Sequential changes to a three-helix minibinder against a nonstructural protein

The target was the Nonstructural protein, possibly a single domain of it: MIHYQFSIYDSKAGAYLPPFILPREEMAIRTFGDCINATDHQFSLHPEDYTLFRLGTWDDETARFTPEANGPHPVGNGVEFIRHQSPDYDHAAETSQDPKLETFSHEPSVLTSATGSNSTE

The most distinctive residue of the site was D10 of the target, an acid on a strand beside a largely hydrophobic surface formed by I8, F20, I21, L22, T31, C35 and F43. Loop residues A13, L17 and P18 bordered one side of this surface, and H41 another. The binder was a minibinder of 63 residues: QSEREYLEMNMQSLRSLIKQNGFNDLLKRFERFMKEAEGSDDYPELYRRLFDFQAEFQRKLKQ

The two are predicted to dock like this:
């Protein structure tokens, strides 16, 4: 069976966090994204400091680790995983410049979007 | 189950690193978390807590 190995780079510490293993990249994306959008998680306080990386694969039949061909592969920086429930400045500007759509009837703004990680999905 | 097995592998890996580095107060807190995790199937919450421990470990290691 092939397992995927990941790490999260902390740019403030200048180091990769201890690696972790999941069966699919989609699970790493979801789990990391939930941390980015949590209320008081370290990743949610400074999402720009944390980048999810895929390191390689591990085959449990051969005990072989196969690293990514060009070294750690960036899946995405924490900022890319921020969920916005209601258009705010950066989303309203991209969404058609029609801020009356939802921005004025806004939910508890960006704060709620950050706290409402998976539930708004 | 396989999701439980992945969580346990990831927790044991971090526990070994914390112990190897002699961070005894962090180890005590992490082992308490591992015990609590035995009674929970809230994997999103368990992974959020695990990642907080990983970040704390790395920051302590960098000191």
């Amino acid at each position: 069976m092939i397992h995927y190995q990941f790490s999260i780079y902390d740019s403030k510490a200048g180091a990769y966090l201890p690696p972790f293993i999941l069966p699919r990249e989609e699970m790493a994306i979801r789990t990391f994204g939930d941390c980015i959008n949590a209320t008081d998680h370290q990743f949610s306080l400074h999402p720009e400091d944390y980048t999810l990386f895929r390191l390689g694969t591990w085959d449990d039949e051969t005990a072989r680790f196969t690293p990514e061909a060009n070294g750690p592969h960036p899946v995405g920086n924490g900022v890319e995983f921020i969920r916005h429930q209601s258009p705010d400045y950066d989303h309203a500007a991209e969404t058609s410049q029609d801020p009356k759509l939802e921005t004025f009837s806004h939910e508890p703004s960006v704060l709620t979007s950050a706290t409402g990680s998976n539930s708004t999905e | 189950q396989s999701e439980r097995e992945y969580l346990e592998m990831n927790m044991q890996s971090l526990r070994s690193l914390i112990k190897q580095n002699g961070f005894n107060d962090l180890l005590k807190r992490f082992e308490r978390f591992m015990k609590e995790a035995e009674g929970s199937d809230d994997y999103p919450e368990l992974y959020r807590r695990l990642f907080d421990f990983q970040a704390e470990f790395q920051r302590k290691l960098k000191q």

Its first and third helices made the contacts. On helix 3, F51 filled the hydrophobic centre, R59 formed a salt bridge with D10, and R48 lay near C35 and H41. On helix 1, Y6 covered H3, I21, L22 and P23, while N10 bonded through its side chain to the backbone of I21. Structures and binding outcomes alike were computed from predicted interfaces; nothing was measured. Each design below was compared with the best so far, the working design.

1. The first design was E3Q/R48F/A55E. Its predicted affinity for the target decreased greatly, and the starting sequence remained the working design. R48 had lain against C35 and H41, while E3 and A55 had made only marginal contact. The model placed none of the new side chains with confidence, so the contacts did not explain the loss or divide it among the changes.

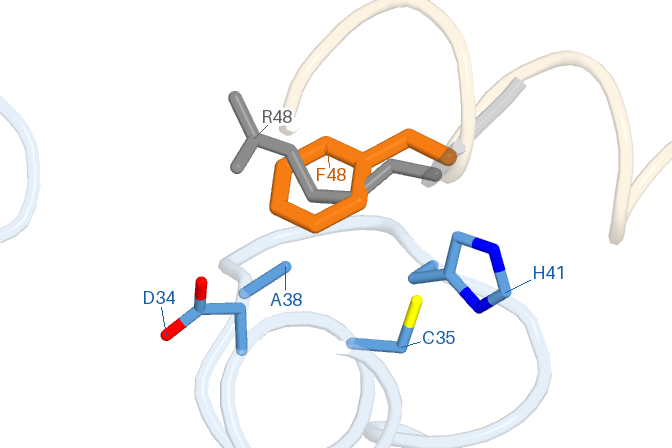
The R48F change on helix 3, with the old side chain in gray, the new one in orange and target residues D34, C35, A38 and H41 in blue. Here and below, any dashes link polar atoms that lie close in one sampled model; a bond that most other predictions lack is treated as absent in the text.

2. The next design was R48N/E56V/Q58E/K62A. In silico, its affinity declined far below that of the working design, which was kept. N48 retained the backbone hydrogen bond to H41 but lost C35. A62 gave up the lysine's hydrogen bond to the backbone of A13, and E58 brought a negative charge close to D10. Repulsion between the two acids probably contributed, although the binder also shifted in its modelled pose.

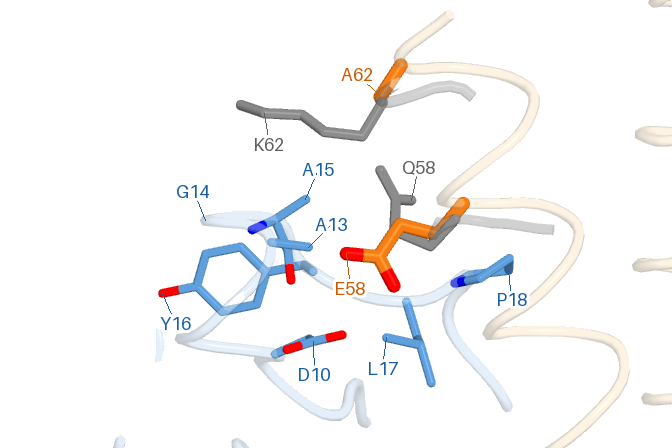
The Q58E and K62A changes beside target residues D10, A13, G14, A15, Y16, L17 and P18.

3. This design combined R48H, F51L, F57R and R59F. The computed binding verdict was much worse, and the working design stood. In that design, F51 reached I8, F20, T31, C35 and F43, F57 rested on P18, and R59 paired with D10 and hydrogen-bonded to Y50. The variant had no reliable modelled pose. R59F necessarily removed the positive charge facing D10, a likely part of the loss, but the four changes were not separated.

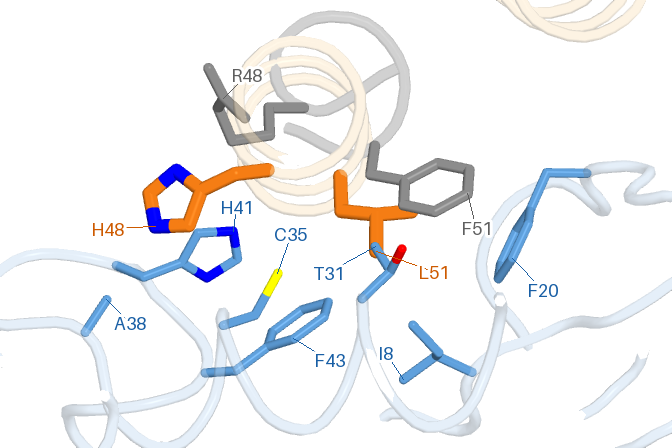
The F51L and R48H changes, with target residues I8, F20, T31, C35, A38, H41 and F43.

4. Here Y6L, R48V and K62I were joined. It seemed from the prediction that they were strongly unfavorable to binding, and none was carried forward. L6 still covered H3, I21, L22 and P23 but could not make tyrosine's hydrogen bond to H3. V48 lost H41 as a packing partner, and I62 lost the bond to the A13 backbone. The loss of polar contacts plausibly outweighed new packing by M9 on W58 and by A55 on Q42.

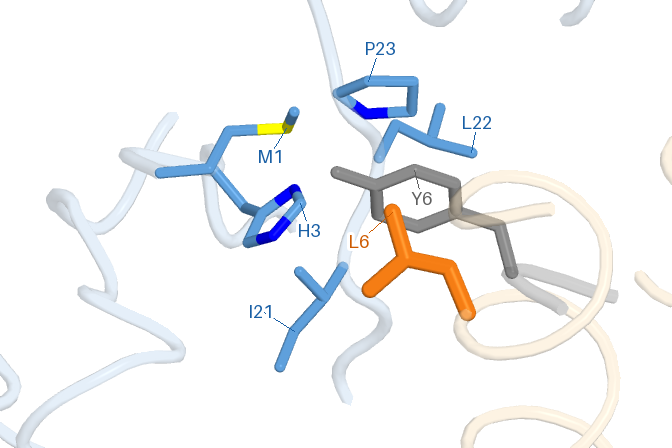
The Y6L change on helix 1, with target residues M1, H3, I21, L22 and P23.

5. The changes were L14I, F51Y, D52Y and A55S. For the binder in complex with the target, this variant was predicted to be strongly affinity-reducing, so the working design was unchanged. D52 had touched H41 and hydrogen-bonded through its side chain to the backbone of Q42; L14 had rested on P18. No new contact could be read with confidence. F51Y would have put a polar hydroxyl into a hydrophobic site, one possible cost among several.

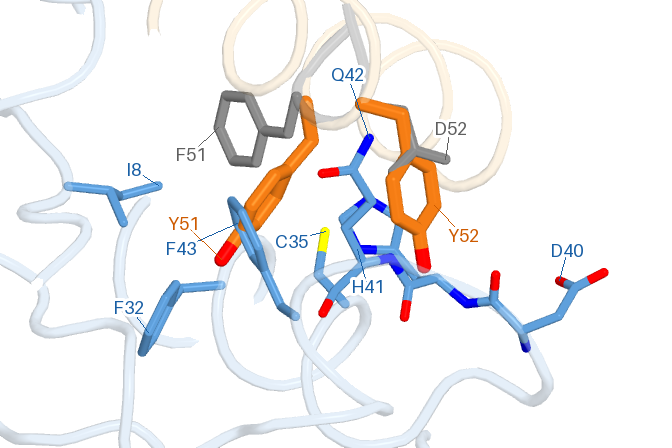
The F51Y and D52Y changes laid onto the earlier design's pose, with target residues I8, F32, C35, D40, H41, Q42 and F43.

6. This design carried L17E, F51L, Q58E and K62R. Its predicted affinity decreased, though less severely than in the designs before it, and the working design was retained. L51 kept I8, C35 and F43 but lost F20 and T31, as might be expected of a smaller side chain. E17 no longer held P18, E58 again sat near D10, and R62 lost the hydrogen bond to A13. New contacts from R48 to D34 and from A55 to Q42 did not compensate.

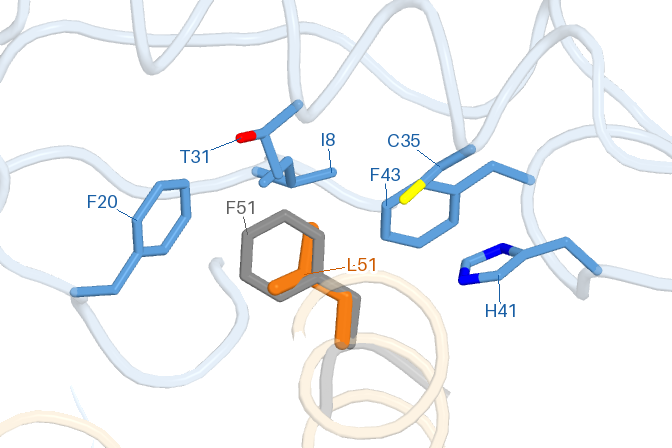
The F51L change, with target residues I8, F20, T31, C35, H41 and F43.

7. Y6W, L14F and R48W were introduced together. In silico, affinity declined far below that of the working design, which again stood. All three positions received larger aromatic side chains, at sites that had contacted H3 and its neighbours, P18, and C35 with H41. Crowding was a possible cause, but the uncertain pose left it untested.

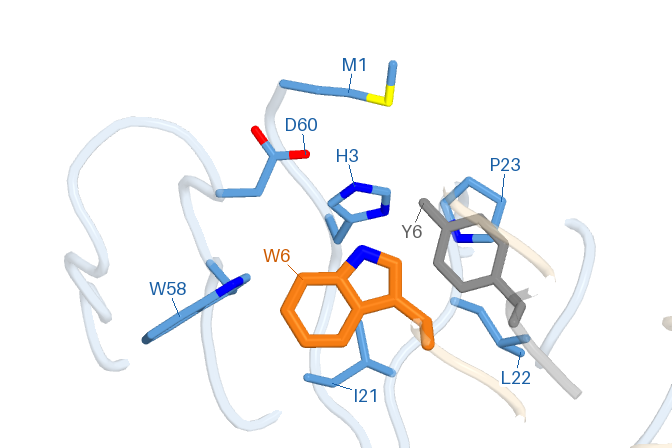
The Y6W change, with target residues M1, H3, I21, L22, P23, W58 and D60.

8. The design was L17A/R48S/Q58V. The binding verdict, as computed, was worse by a plain margin, and the working design did not change. S48 kept the backbone bond to H41 and added one from its side chain, while Q54 gained a bond to the backbone of P18. Against this, A17 lost P18, V58 lost A15, and K62 lost its bond to A13. The smaller side chains at 17 and 48 probably left less packing.

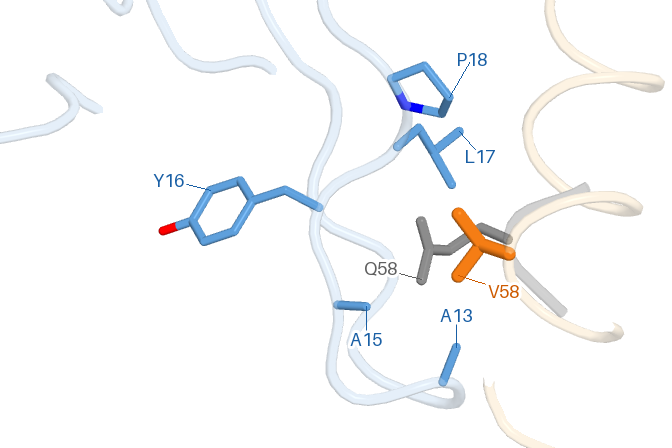
The Q58V change, with target residues A13, A15, Y16, L17 and P18.

9. Y6N, L17V and R48Y made up this design. It seemed from the model that the set was strongly unfavorable to binding, and the working design was kept. Y6N exchanged an aromatic ring for a small polar group where tyrosine had covered I21 and L22, a plausible loss of hydrophobic contact. The variant's pose was not confident, so the parts played by V17 and Y48 remained unknown.

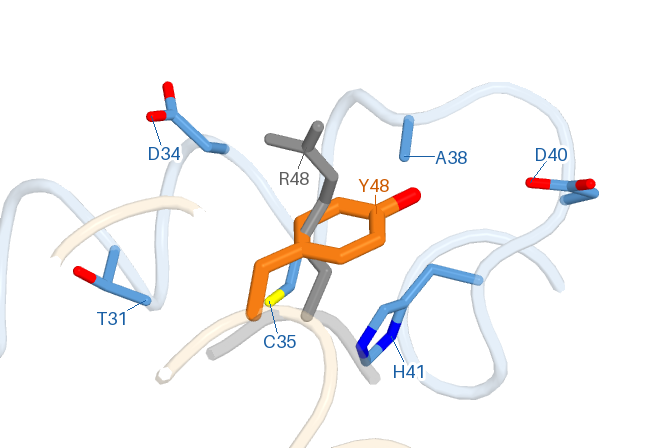
The R48Y change, with target residues T31, D34, C35, A38, D40 and H41.

10. K19I, R48M, D52E and A55L were combined. For the binder in complex with the target, the set was predicted to be affinity-enhancing, and all four changes passed into the working design. M48 kept C35, H41 and the backbone bond, and added D34. E52 preserved the bond to the Q42 backbone while also packing against Q42. L55 turned a marginal contact into packing on L17, Q42 and Y50, perhaps the benefit of a larger hydrophobic side chain. K62 lost its packing on A13, and residue 19 touched nothing before or after.

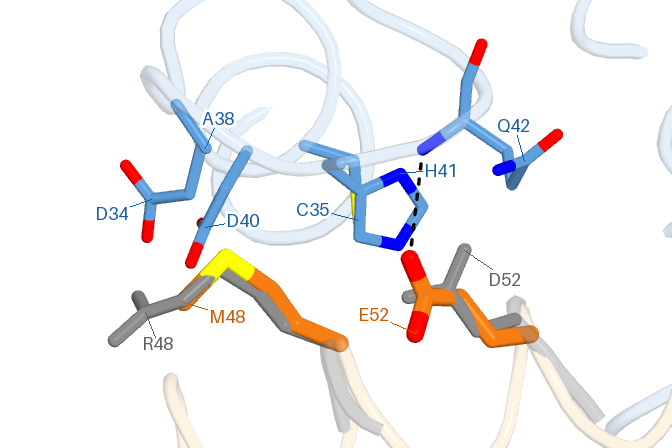
The R48M and D52E changes, with target residues D34, C35, A38, D40, H41 and Q42.

11. The next design added Q54M, Q58T and L61K. Its predicted affinity for the target increased again, and these changes joined the working design. M54 kept L17 and P18 and extended to F20, consistent with a flexible hydrophobic side chain suiting that surface. T58 exchanged A15 for L17, K62 settled against A13 and A15, and L55 gained F43. Residue 61 made no steady contact in either form.

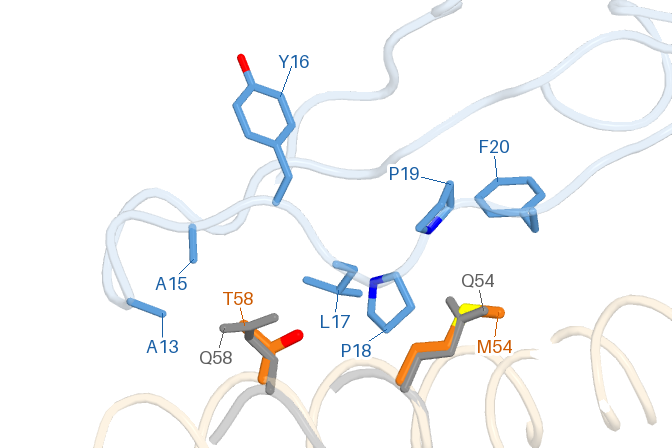
The Q54M and Q58T changes, with target residues A13, A15, Y16, L17, P18, P19 and F20.

12. This design was E3D/Y6E/F57L. In silico, affinity declined plainly relative to the working design, which was kept. D3 gave up the packing E3 had made on M27, and L57 held P18 only weakly. E6 retained the listed contacts, including the hydrogen bond to H3, so contacts alone did not show a cost there. Shorter or smaller side chains at 3 and 57 may account for part of the decline.

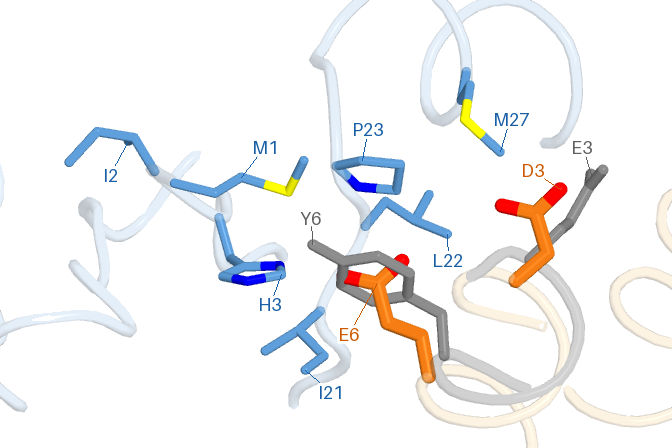
The Y6E and E3D changes, with target residues M1, I2, H3, I21, L22, P23 and M27.

13. Y6W, Y47W and M48Y were placed together. The computed binding verdict was far worse, and none was adopted. W6 added M1 but lost the hydrogen bond to H3. W47 gained M27, and E3 gained a salt bridge with R30. However, Y48 left D34 and C35 for A38, E52 lost Q42, and L55 lost F43. The bulkier aromatics possibly disturbed neighbouring contacts.

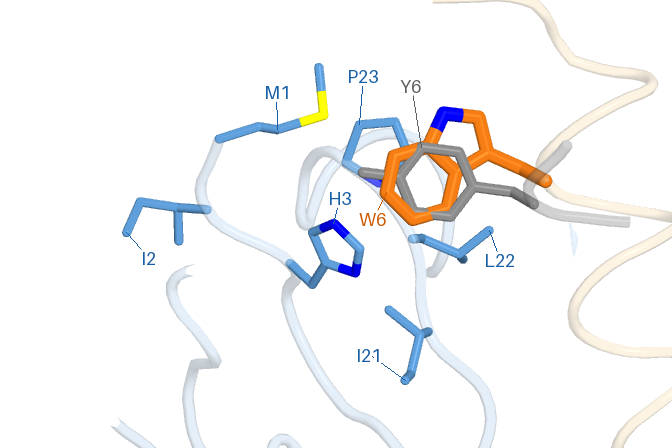
The Y6W change, with target residues M1, I2, H3, I21, L22 and P23.

14. The changes were E3A, M9G, Y47E and F57E. It seemed from the prediction that they were strongly unfavorable to binding, so the working design stood. Y47 had lain on L22 and T31, and F57 on P18. Placing acids at both sites probably sacrificed hydrophobic contact, although no confident pose supported a closer reading, and glycine at 9 may also have loosened helix 1.

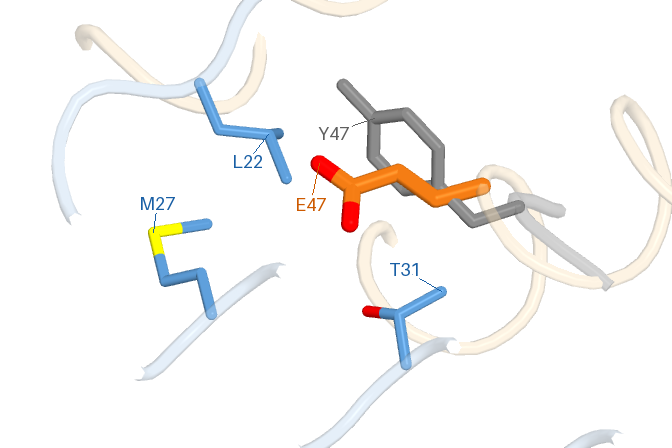
The Y47E change laid onto the earlier design's pose, with target residues L22, M27 and T31.

15. Here Y6L, N10V, Y47T and L55V were joined. For the binder in complex with the target, the variant was predicted to be strongly affinity-reducing, and the working design was retained. L6 lost the bond to H3, and V10 kept F20 but lost the bond to the I21 backbone. T47 lost L22, while V55 kept only L17 and Y50. Lost hydrogen bonds and reduced side-chain size together offered a reasonable explanation.

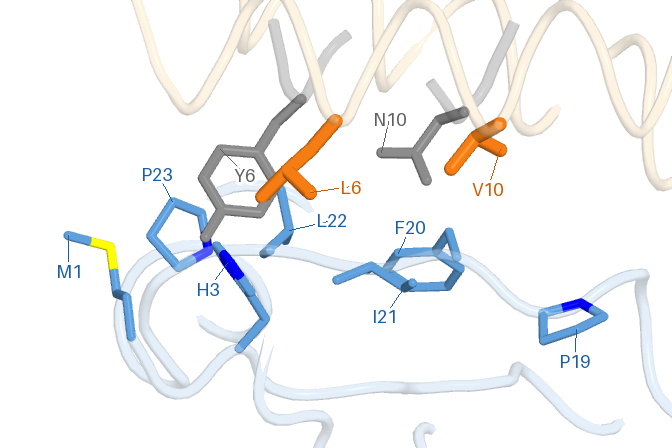
The Y6L and N10V changes, with target residues M1, H3, P19, F20, I21, L22 and P23.

16. This design held Y47N, F51D and L55Y. Its predicted affinity decreased greatly, leaving the working design unchanged. F51 had occupied the hydrophobic centre, and L55 had bridged D10, L17, Q42, F43 and Y50. A charged aspartate at 51 was probably ill suited to that centre, but the pose was unreliable and the three effects could not be separated.

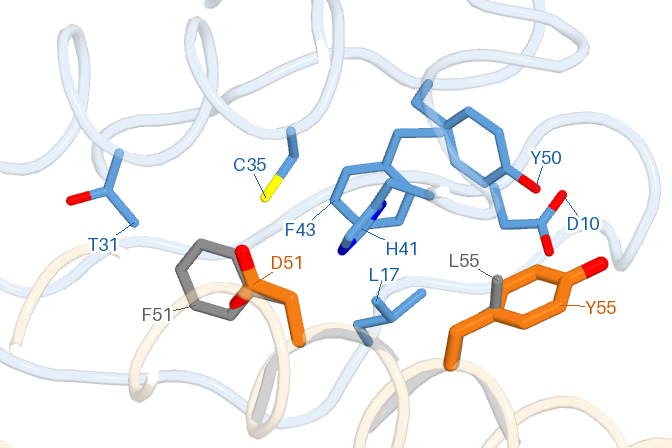
The F51D and L55Y changes laid onto the earlier design's pose, with target residues D10, L17, T31, C35, H41, F43 and Y50.

17. E3F, F51Q, M54L and R59N were introduced. In silico, affinity declined far below that of the working design, and nothing was carried forward. R59 had held D10 by a salt bridge and hydrogen-bonded to Q42 and Y50; asparagine, being uncharged, could not replace that salt bridge. Glutamine at 51 was also polar where phenylalanine had been. The model gave no dependable contacts for the new side chains.

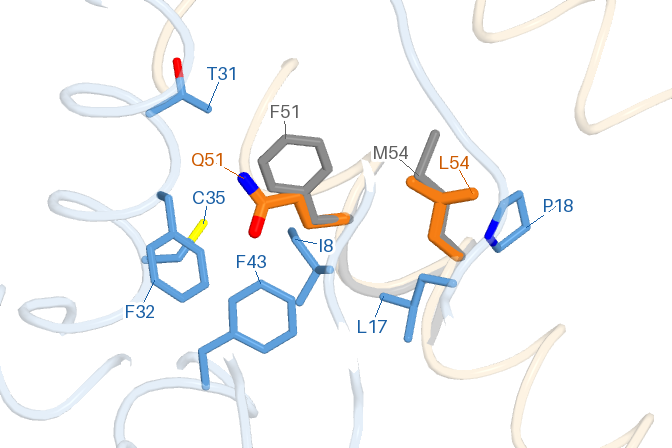
The F51Q and M54L changes laid onto the earlier design's pose, with target residues I8, L17, P18, T31, F32, C35 and F43.

The overall best was therefore the design carrying K19I, R48M, D52E, A55L, Q54M, Q58T and L61K, predicted to bind far better than the start: QSEREYLEMNMQSLRSLIIQNGFNDLLKRFERFMKEAEGSDDYPELYMRLFEFMLEFTRKKKQ

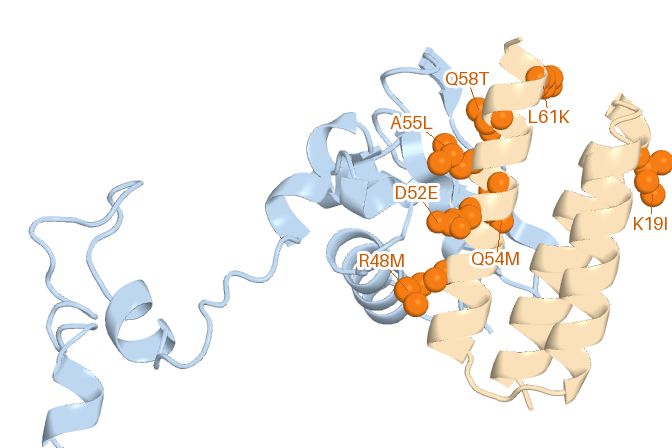
The whole final complex, with the target in pale blue, the binder in pale orange and the side chains that differ from the start as orange spheres.

The predictions favored a binder that matched a hydrophobic centre with a few exact polar contacts. Position 51 carried that centre: phenylalanine was retained, and every design with leucine, tyrosine, aspartate or glutamine there fared worse. Position 59 called for arginine opposite D10. Position 6 favored tyrosine, which joined packing to a hydrogen bond with H3, and position 47 also kept its tyrosine. N10 was best left to bond to the I21 backbone.

Around the edge, methionine at 48 and 54 and leucine at 55 accompanied the gains, as did glutamate at 52, which held the Q42 backbone. L14, L17 and F57 were best kept against P18. Position 58 tolerated threonine, whereas glutamate near D10 was best avoided. At 48, aromatic and small side chains appeared only in weaker designs. Because the changes were always made in groups, these remain preferences of the predictions, not proven effects of single residues.